Substitutions in a nanobody directed at a PIG-L family deacetylase

The target is a PIG-L family deacetylase from an Armatimonadota bacterium.

Target sequence: MDNSQDMRLVESLLASNRALFVGAHPDDIEFRAGGLVHLLRRRGAEVIFVIATRGGKRLRWPLNRLLERIRSSNQLRAARILGGAEVVLRDYPDGGLPSHIDSFAEDLKSLIEQRKPDVVLCWDPEFVSHPHPDHKAAADAAAAACSDKLGKLDVGVCFYGAPRPNLWVALDDGAVRAKIKSIRAHATEAPWPYFDLRGKRWLLSWMRAEGAKVGAEYAESFRVRLTPPHPPSSP

Starting nanobody, numbered sequentially along the chain: QVQLVESGGGLVQSGDSLRLSCTASGRTIDNYLIGWYRQAPGKRRELVADIDLVGEPLYADSVKGRFTISRDNTKDTVYLQMNSLKPEDTAVYYCNAIDGEDSSDYWGKGTQVTVSS

Every structure and every change in binding described here is a prediction, not a measurement.

The first variant makes Glu56Pro/Asp99Ala in the starting design, which is the baseline until something improves on it. The binder's Glu56, in CDR2, has a backbone hydrogen bond to target Arg201, and its Asp99, in CDR3, grazes target Trp202. Computed binding falls sharply, and no reliable bound arrangement emerges. Proline restricts the backbone and may disturb that hydrogen bond, but either substitution could be responsible.

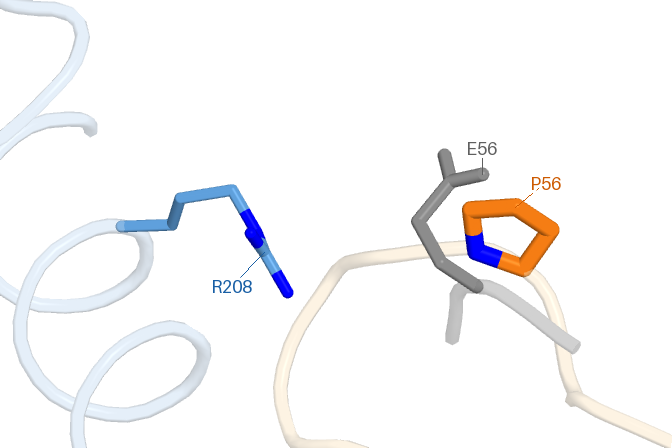
Glu56Pro near target Arg208, with the old side chain gray, the new one orange and the target blue, as in all the close-ups. Dashes in these pictures mark polar contacts in a single prediction; the discussion ignores those that don't recur across predictions.

Next comes Pro57Leu/Gly100Val/Asp102Asn. In the baseline, Pro57 brushes target Arg201, Gly100 lightly touches target Phe31 and Trp202, and Asp102 has no steady partner. Computed binding goes far down. The nanobody cannot be placed with confidence, so contacts offer no explanation, though replacing both a proline and a glycine could alter loop shape.

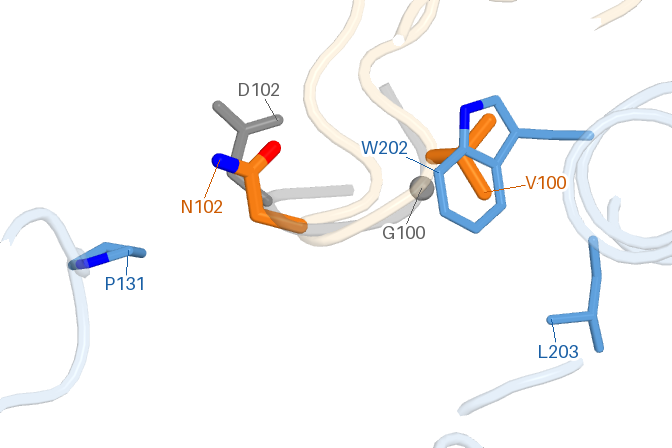
Gly100Val and Asp102Asn laid onto the baseline's pose, with target Pro131, Trp202 and Leu203.

Gly100Pro changes only the glycine beside target Phe31 and Trp202. The result is a large drop in computed binding, with no trustworthy model of the complex. Since the glycine has little contact to lose, the likely problem is that proline's ring forces a backbone shape that does not suit CDR3.

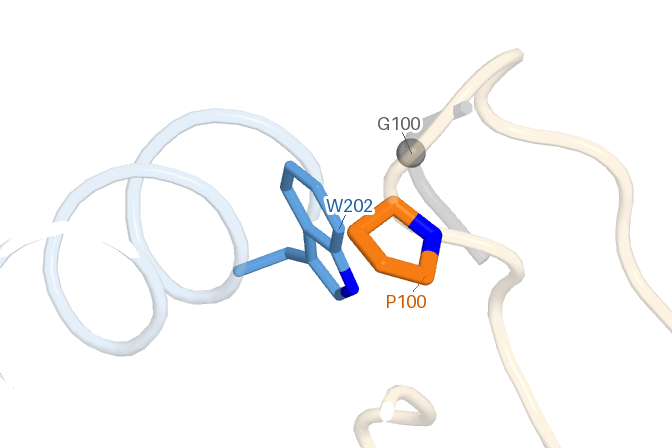
Gly100Pro superimposed on the baseline's pose, beside target Trp202.

Glu56Arg/Leu58Ser alters CDR2 where it meets target Arg201, through the backbone hydrogen bond of Glu56 and the packing of Leu58. Computed binding goes down. The small Ser58 hardly reaches Arg201, while Arg56 lies against the similarly charged target Arg208, which loses its contact with binder Val54. Charge repulsion and lost packing plausibly outweigh gains elsewhere, including a salt bridge from binder Glu101 to target Arg32.

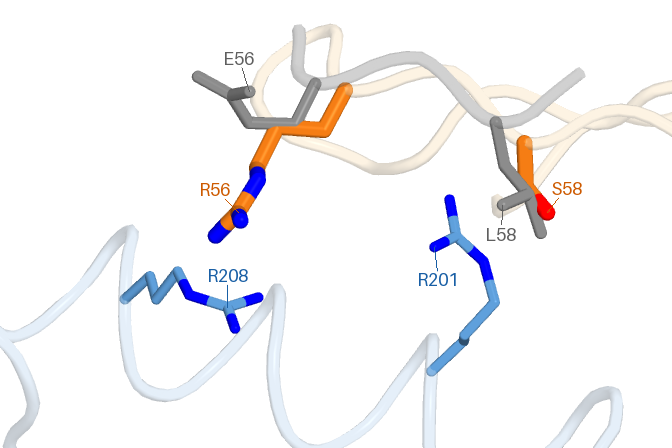
Glu56Arg/Leu58Ser with target Arg201 and Arg208.

Leu58Phe/Gly100Pro replaces the leucine resting on target Arg201 and the glycine near target Phe31 and Trp202. Computed binding drops steeply, and the nanobody's position is uncertain. Gly100Pro does this much alone, so the variant says little about phenylalanine at position 58.

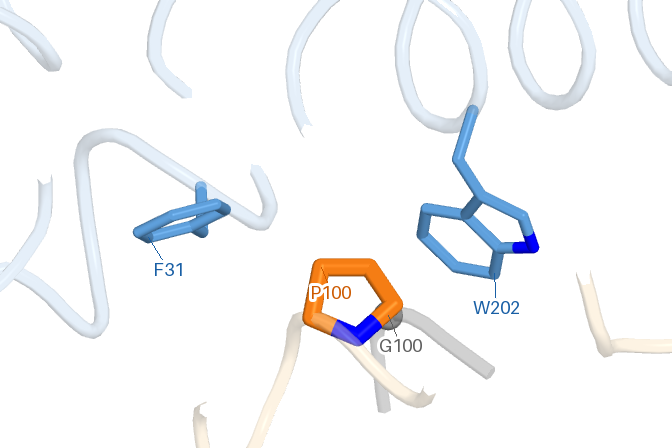
Gly100Pro with target Phe31 and Trp202.

Ile51Asp changes a CDR2 residue that only skims target Arg201. Computed binding is much lower, and there is no dependable pose. In nanobodies this isoleucine usually points into the domain's core, so a charge here may unsettle the support beneath CDR2.

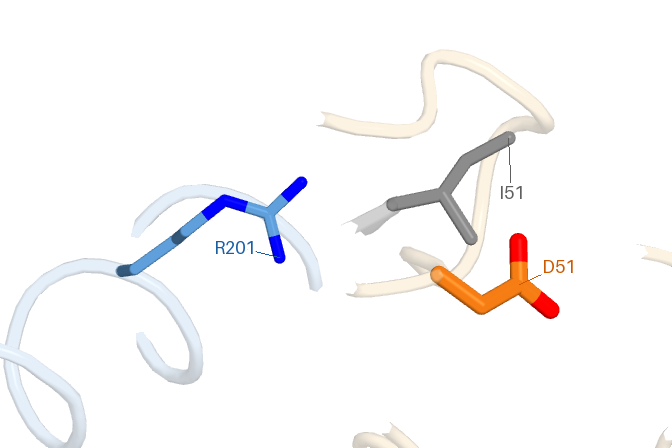
Ile51Asp beside target Arg201.

One position along, Asp52Tyr replaces an aspartate that sits against target Ser205 and forms a salt bridge with target Arg208. This sends computed binding far down and leaves the complex poorly defined. Tyrosine removes the negative charge and adds a bulky ring, and either could spoil the fit against this helical surface.

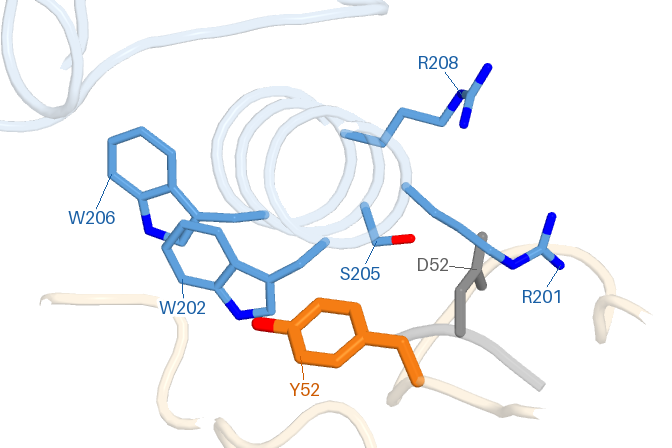
Asp52Tyr among target Arg201, Trp202, Ser205, Trp206 and Arg208.

In CDR3, Ile98Leu/Gly100Ile exchanges the isoleucine lying against target Arg198 and the glycine bordering target Phe31 and Trp202. A large fall in computed binding follows, without a reliable structure to inspect. Isoleucine, like the valine tried at position 100, branches next to the backbone and may be awkward there, although neither is tested alone.

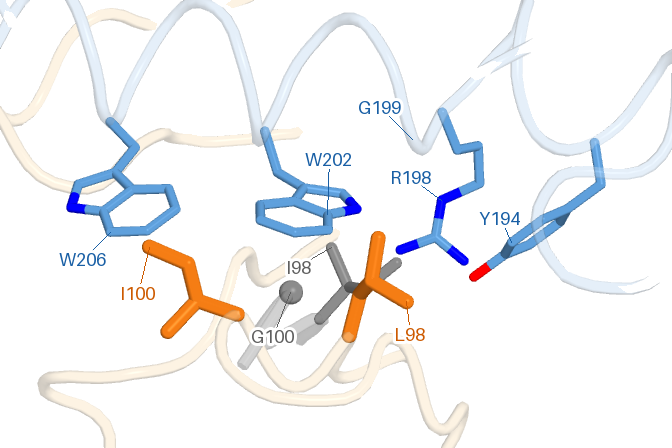
Ile98Leu/Gly100Ile with target Tyr194, Arg198, Gly199, Trp202 and Trp206.

Ile51Met/Gly100Asn involves binder residues with only glancing contacts, Ile51 to target Arg201 and Gly100 to target Phe31 and Trp202. Computed binding again goes far down, and no convincing pose is found. Methionine might disturb the nanobody's internal packing, or polar asparagine might suit its aromatic neighbors poorly. The variant cannot separate these possibilities.

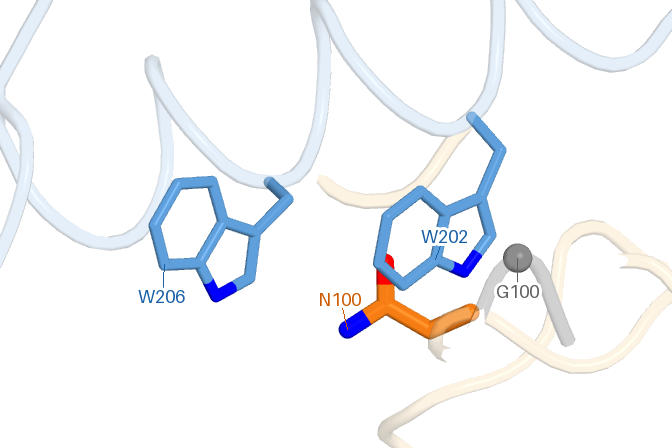
Gly100Asn laid onto the baseline's pose, with target Trp202 and Trp206.

Ser103Lys replaces a CDR3 serine that has no lasting contact with the target. Computed binding goes up, and this variant becomes the baseline. Lys103 forms a salt bridge with target Asp27, probably because its long, positive side chain reaches an acidic group that serine cannot. As the only substitution, it can take the credit.

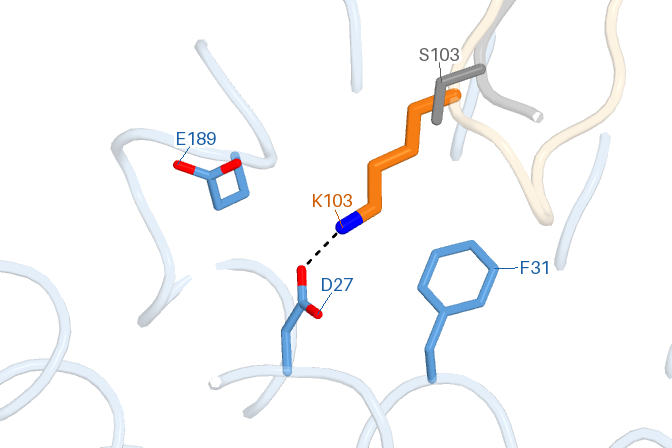
Ser103Lys with target Asp27, Phe31 and Glu189.

With Lys103 in place, the next variant is Arg27Lys/Asp105Asn. The binder's Arg27, in CDR1, has no steady partner, while its Asp105 forms a salt bridge with target Arg198. Computed binding is about level, and the baseline stays as it is. Lys27 just brushes target Ser129 and His130, and Asn105 loses contact. The salt bridge may be worth little, as is common for charge pairs exposed to water, unless the two substitutions offset each other.

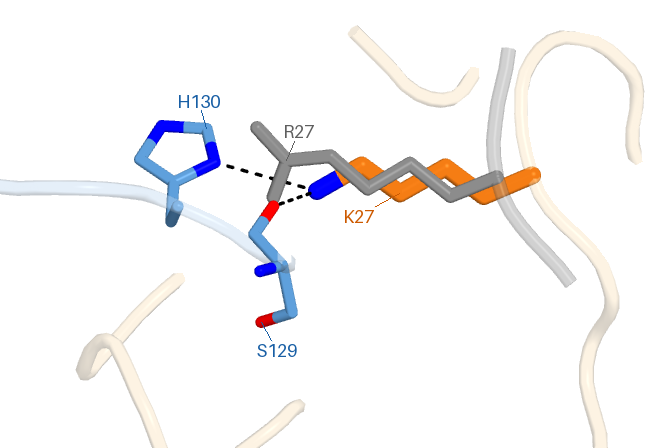
Arg27Lys near target Ser129 and His130.

Asn31Phe/Leu53Val changes the binder's Asn31, which has a backbone hydrogen bond to target Trp202, and its Leu53, which lies across target Trp202, Ser205 and Trp206. Here computed binding declines. The new phenylalanine keeps the backbone bond and reaches Trp206. Val53 touches Ser205 and makes a backbone hydrogen bond to it, but no longer packs against either tryptophan. Leucine's extra reach therefore seems useful, although the phenylalanine may share the blame.

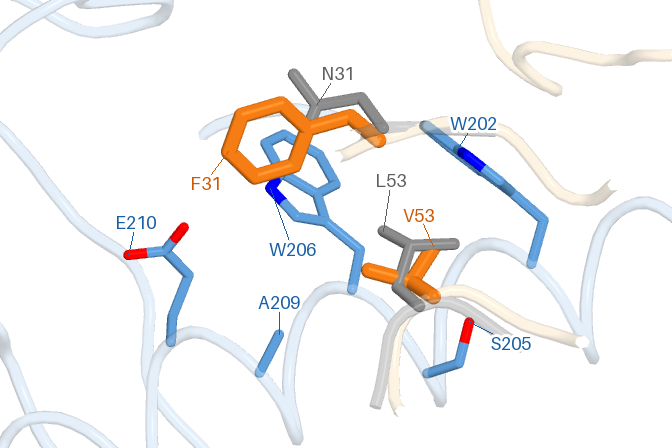
Asn31Phe/Leu53Val with target Trp202, Ser205, Trp206, Ala209 and Glu210.

Leu58Lys/Ile98Phe replaces two aliphatic side chains, Leu58 against target Arg201 and Ile98 against target Arg198. Computed binding rises, and both substitutions join Lys103 in the baseline. Phe98 spreads over target Arg198, Gly199 and Trp202, where the glycine's lack of a side chain plausibly leaves room for a ring. Lys58 still lies along Arg201, despite their like charges.

Elsewhere, binder Arg27 now touches target Ser129 and hydrogen-bonds to its backbone, and binder Leu53 gains a backbone hydrogen bond to target Ser205. Losses include the hydrogen bond from binder Tyr37 to target Arg198. The broader packing of Phe98 is an appealing explanation, but neither substitution is tested alone.

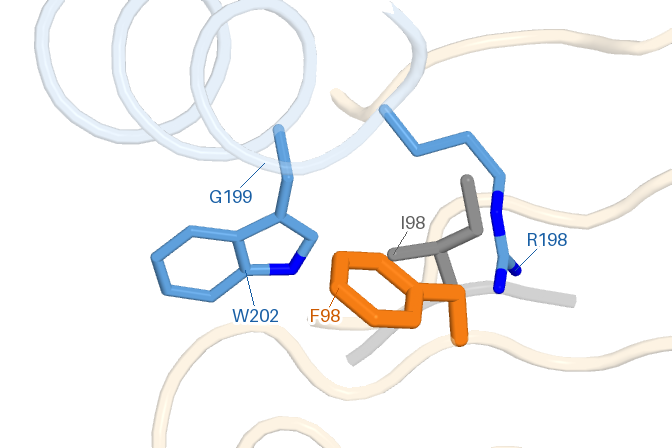
Ile98Phe with target Arg198, Gly199 and Trp202.

Asp52Tyr/Leu53Val/Asp105Arg comes next. In the current baseline, Asp52 rests on target Arg201 and Ser205, Leu53 covers target Trp202, Ser205 and Trp206, and Asp105 pairs with target Arg198. Computed binding goes down a long way. Tyr52 takes over the surface Leu53 had covered and extends to target Ala209, while Val53 and Arg105 make no steady contact. Target Arg208 also loses its packing with binder Val54 and its salt bridge with binder Glu56. The tyrosine may be displacing its CDR2 neighbors, consistent with its effect alone, and Arg105 may be repelled by Arg198.

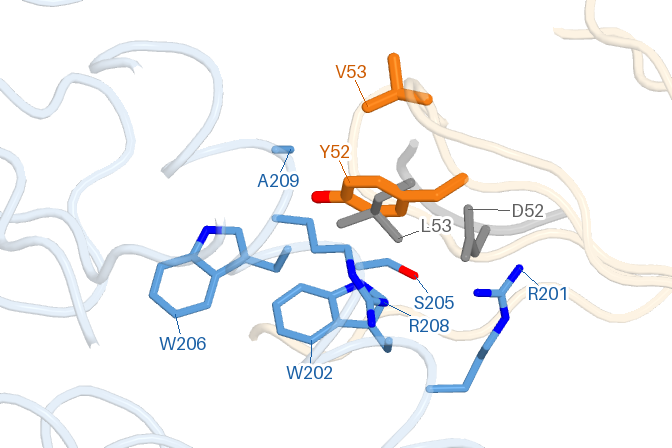
Asp52Tyr and Leu53Val with target Arg201, Trp202, Ser205, Trp206, Arg208 and Ala209.

Arg27Tyr/Leu33Asp/Asp102Tyr spans CDR1 and CDR3. Beforehand, the binder's Arg27 hydrogen-bonds to the backbone of target Ser129, its Leu33 lies against target Arg198 and Arg201, and its Asp102 touches target Pro131. The fall in computed binding is large. Tyr27 loses contact, and Asp33 leaves the arginines for target Trp202, while Tyr102 meets target Phe127, His130 and Pro131. An aspartate might look ideal near arginines, yet no salt bridge appears. Leucine may serve better by covering their hydrocarbon stems, though the effect cannot be assigned to one position.

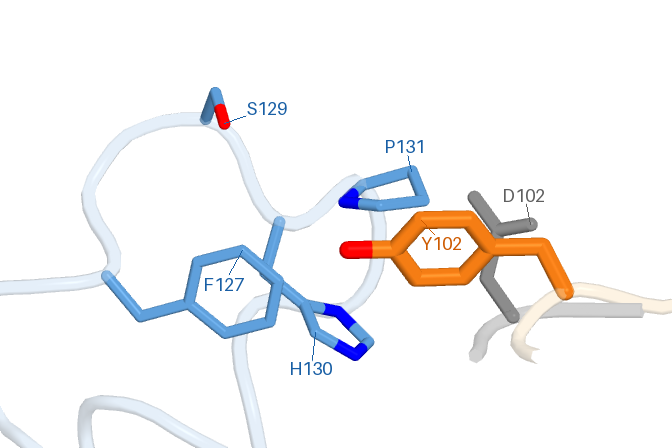
Asp102Tyr with target Phe127, Ser129, His130 and Pro131.

Asp99His/Gly100Phe/Asp102Glu lies wholly in CDR3. In the baseline, Asp99 grazes target Trp202, Gly100 skims target Phe31 and Trp202, and Asp102 rests on target Pro131. Computed binding goes up, and all three substitutions are kept. Phe100 settles among target Phe31, Ile183, Ala190, Tyr194, Phe195, Gly199 and Trp202. His99 lies against Trp202, while Glu102 has no steady partner. Nearby, binder Phe98 extends to target Tyr194, binder Glu101 meets target Phe31, and binder Lys103 forms a salt bridge with target Glu189.

Burying a ring in this largely hydrophobic pocket is the likeliest source of the gain, although Gly100Phe is not isolated. Position 100 evidently need not be glycine. Phenylalanine may reach a space that valine, isoleucine, proline and asparagine cannot fill, but those were tried in an earlier baseline, so the surrounding substitutions may matter too.

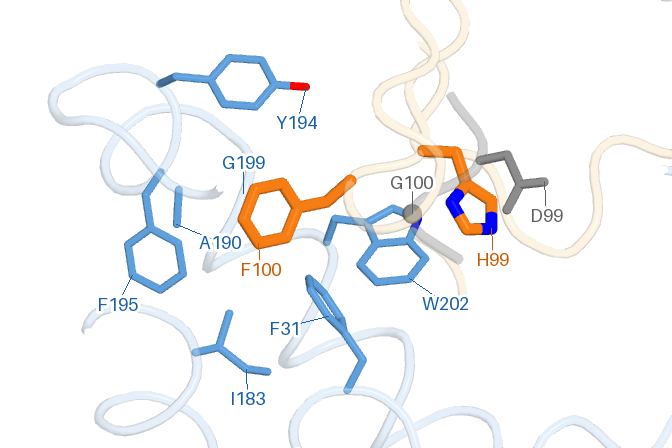
Gly100Phe and Asp99His with target Phe31, Ile183, Ala190, Tyr194, Phe195, Gly199 and Trp202.

This last variant is the best overall, carrying Leu58Lys/Ile98Phe/Asp99His/Gly100Phe/Asp102Glu/Ser103Lys. Its computed binding is far above that of the starting design, and its interface is predicted with confidence.

Final sequence: QVQLVESGGGLVQSGDSLRLSCTASGRTIDNYLIGWYRQAPGKRRELVADIDLVGEPKYADSVKGRFTISRDNTKDTVYLQMNSLKPEDTAVYYCNAFHFEEKSDYWGKGTQVTVSS

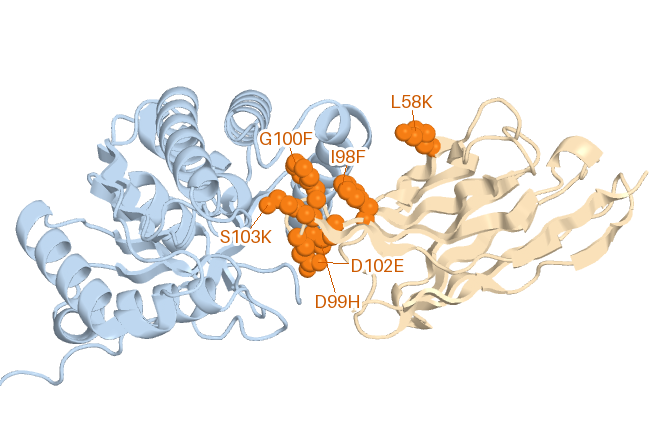
The whole final complex, with the target pale blue, the binder pale orange and the side chains that differ from the start as orange spheres.

The predictions favor a binder that covers the target's helical surface from Tyr194 to Ala209 and fills the pocket beside Trp202. In the binder's CDR3, that means aromatic side chains: Phe98 over target Gly199, His99 against target Trp202 and Phe100 in the pocket, each supported as part of a combined change. Lysine at binder position 103 is the one gain shown alone, and it finds an acidic target partner, first Asp27 and finally Glu189. Binder Glu101 pairs with target Arg32, while the salt bridge from binder Asp105 appears more dispensable.

In CDR1 and CDR2, the predictions favor keeping leucines at 33 and 53, against the target's arginines and tryptophans respectively, along with Ile51 and the small Asp52. The best design also retains Asp50 and Glu56 opposite target Arg201 and Arg208. The clearest things to avoid in the binder are proline at 100, aspartate at 51 and tyrosine at 52, each of which sharply lowers computed binding alone. Combined changes argue more tentatively against valine, isoleucine or asparagine at 100, valine at 53, aspartate at 33, and proline or arginine at 56.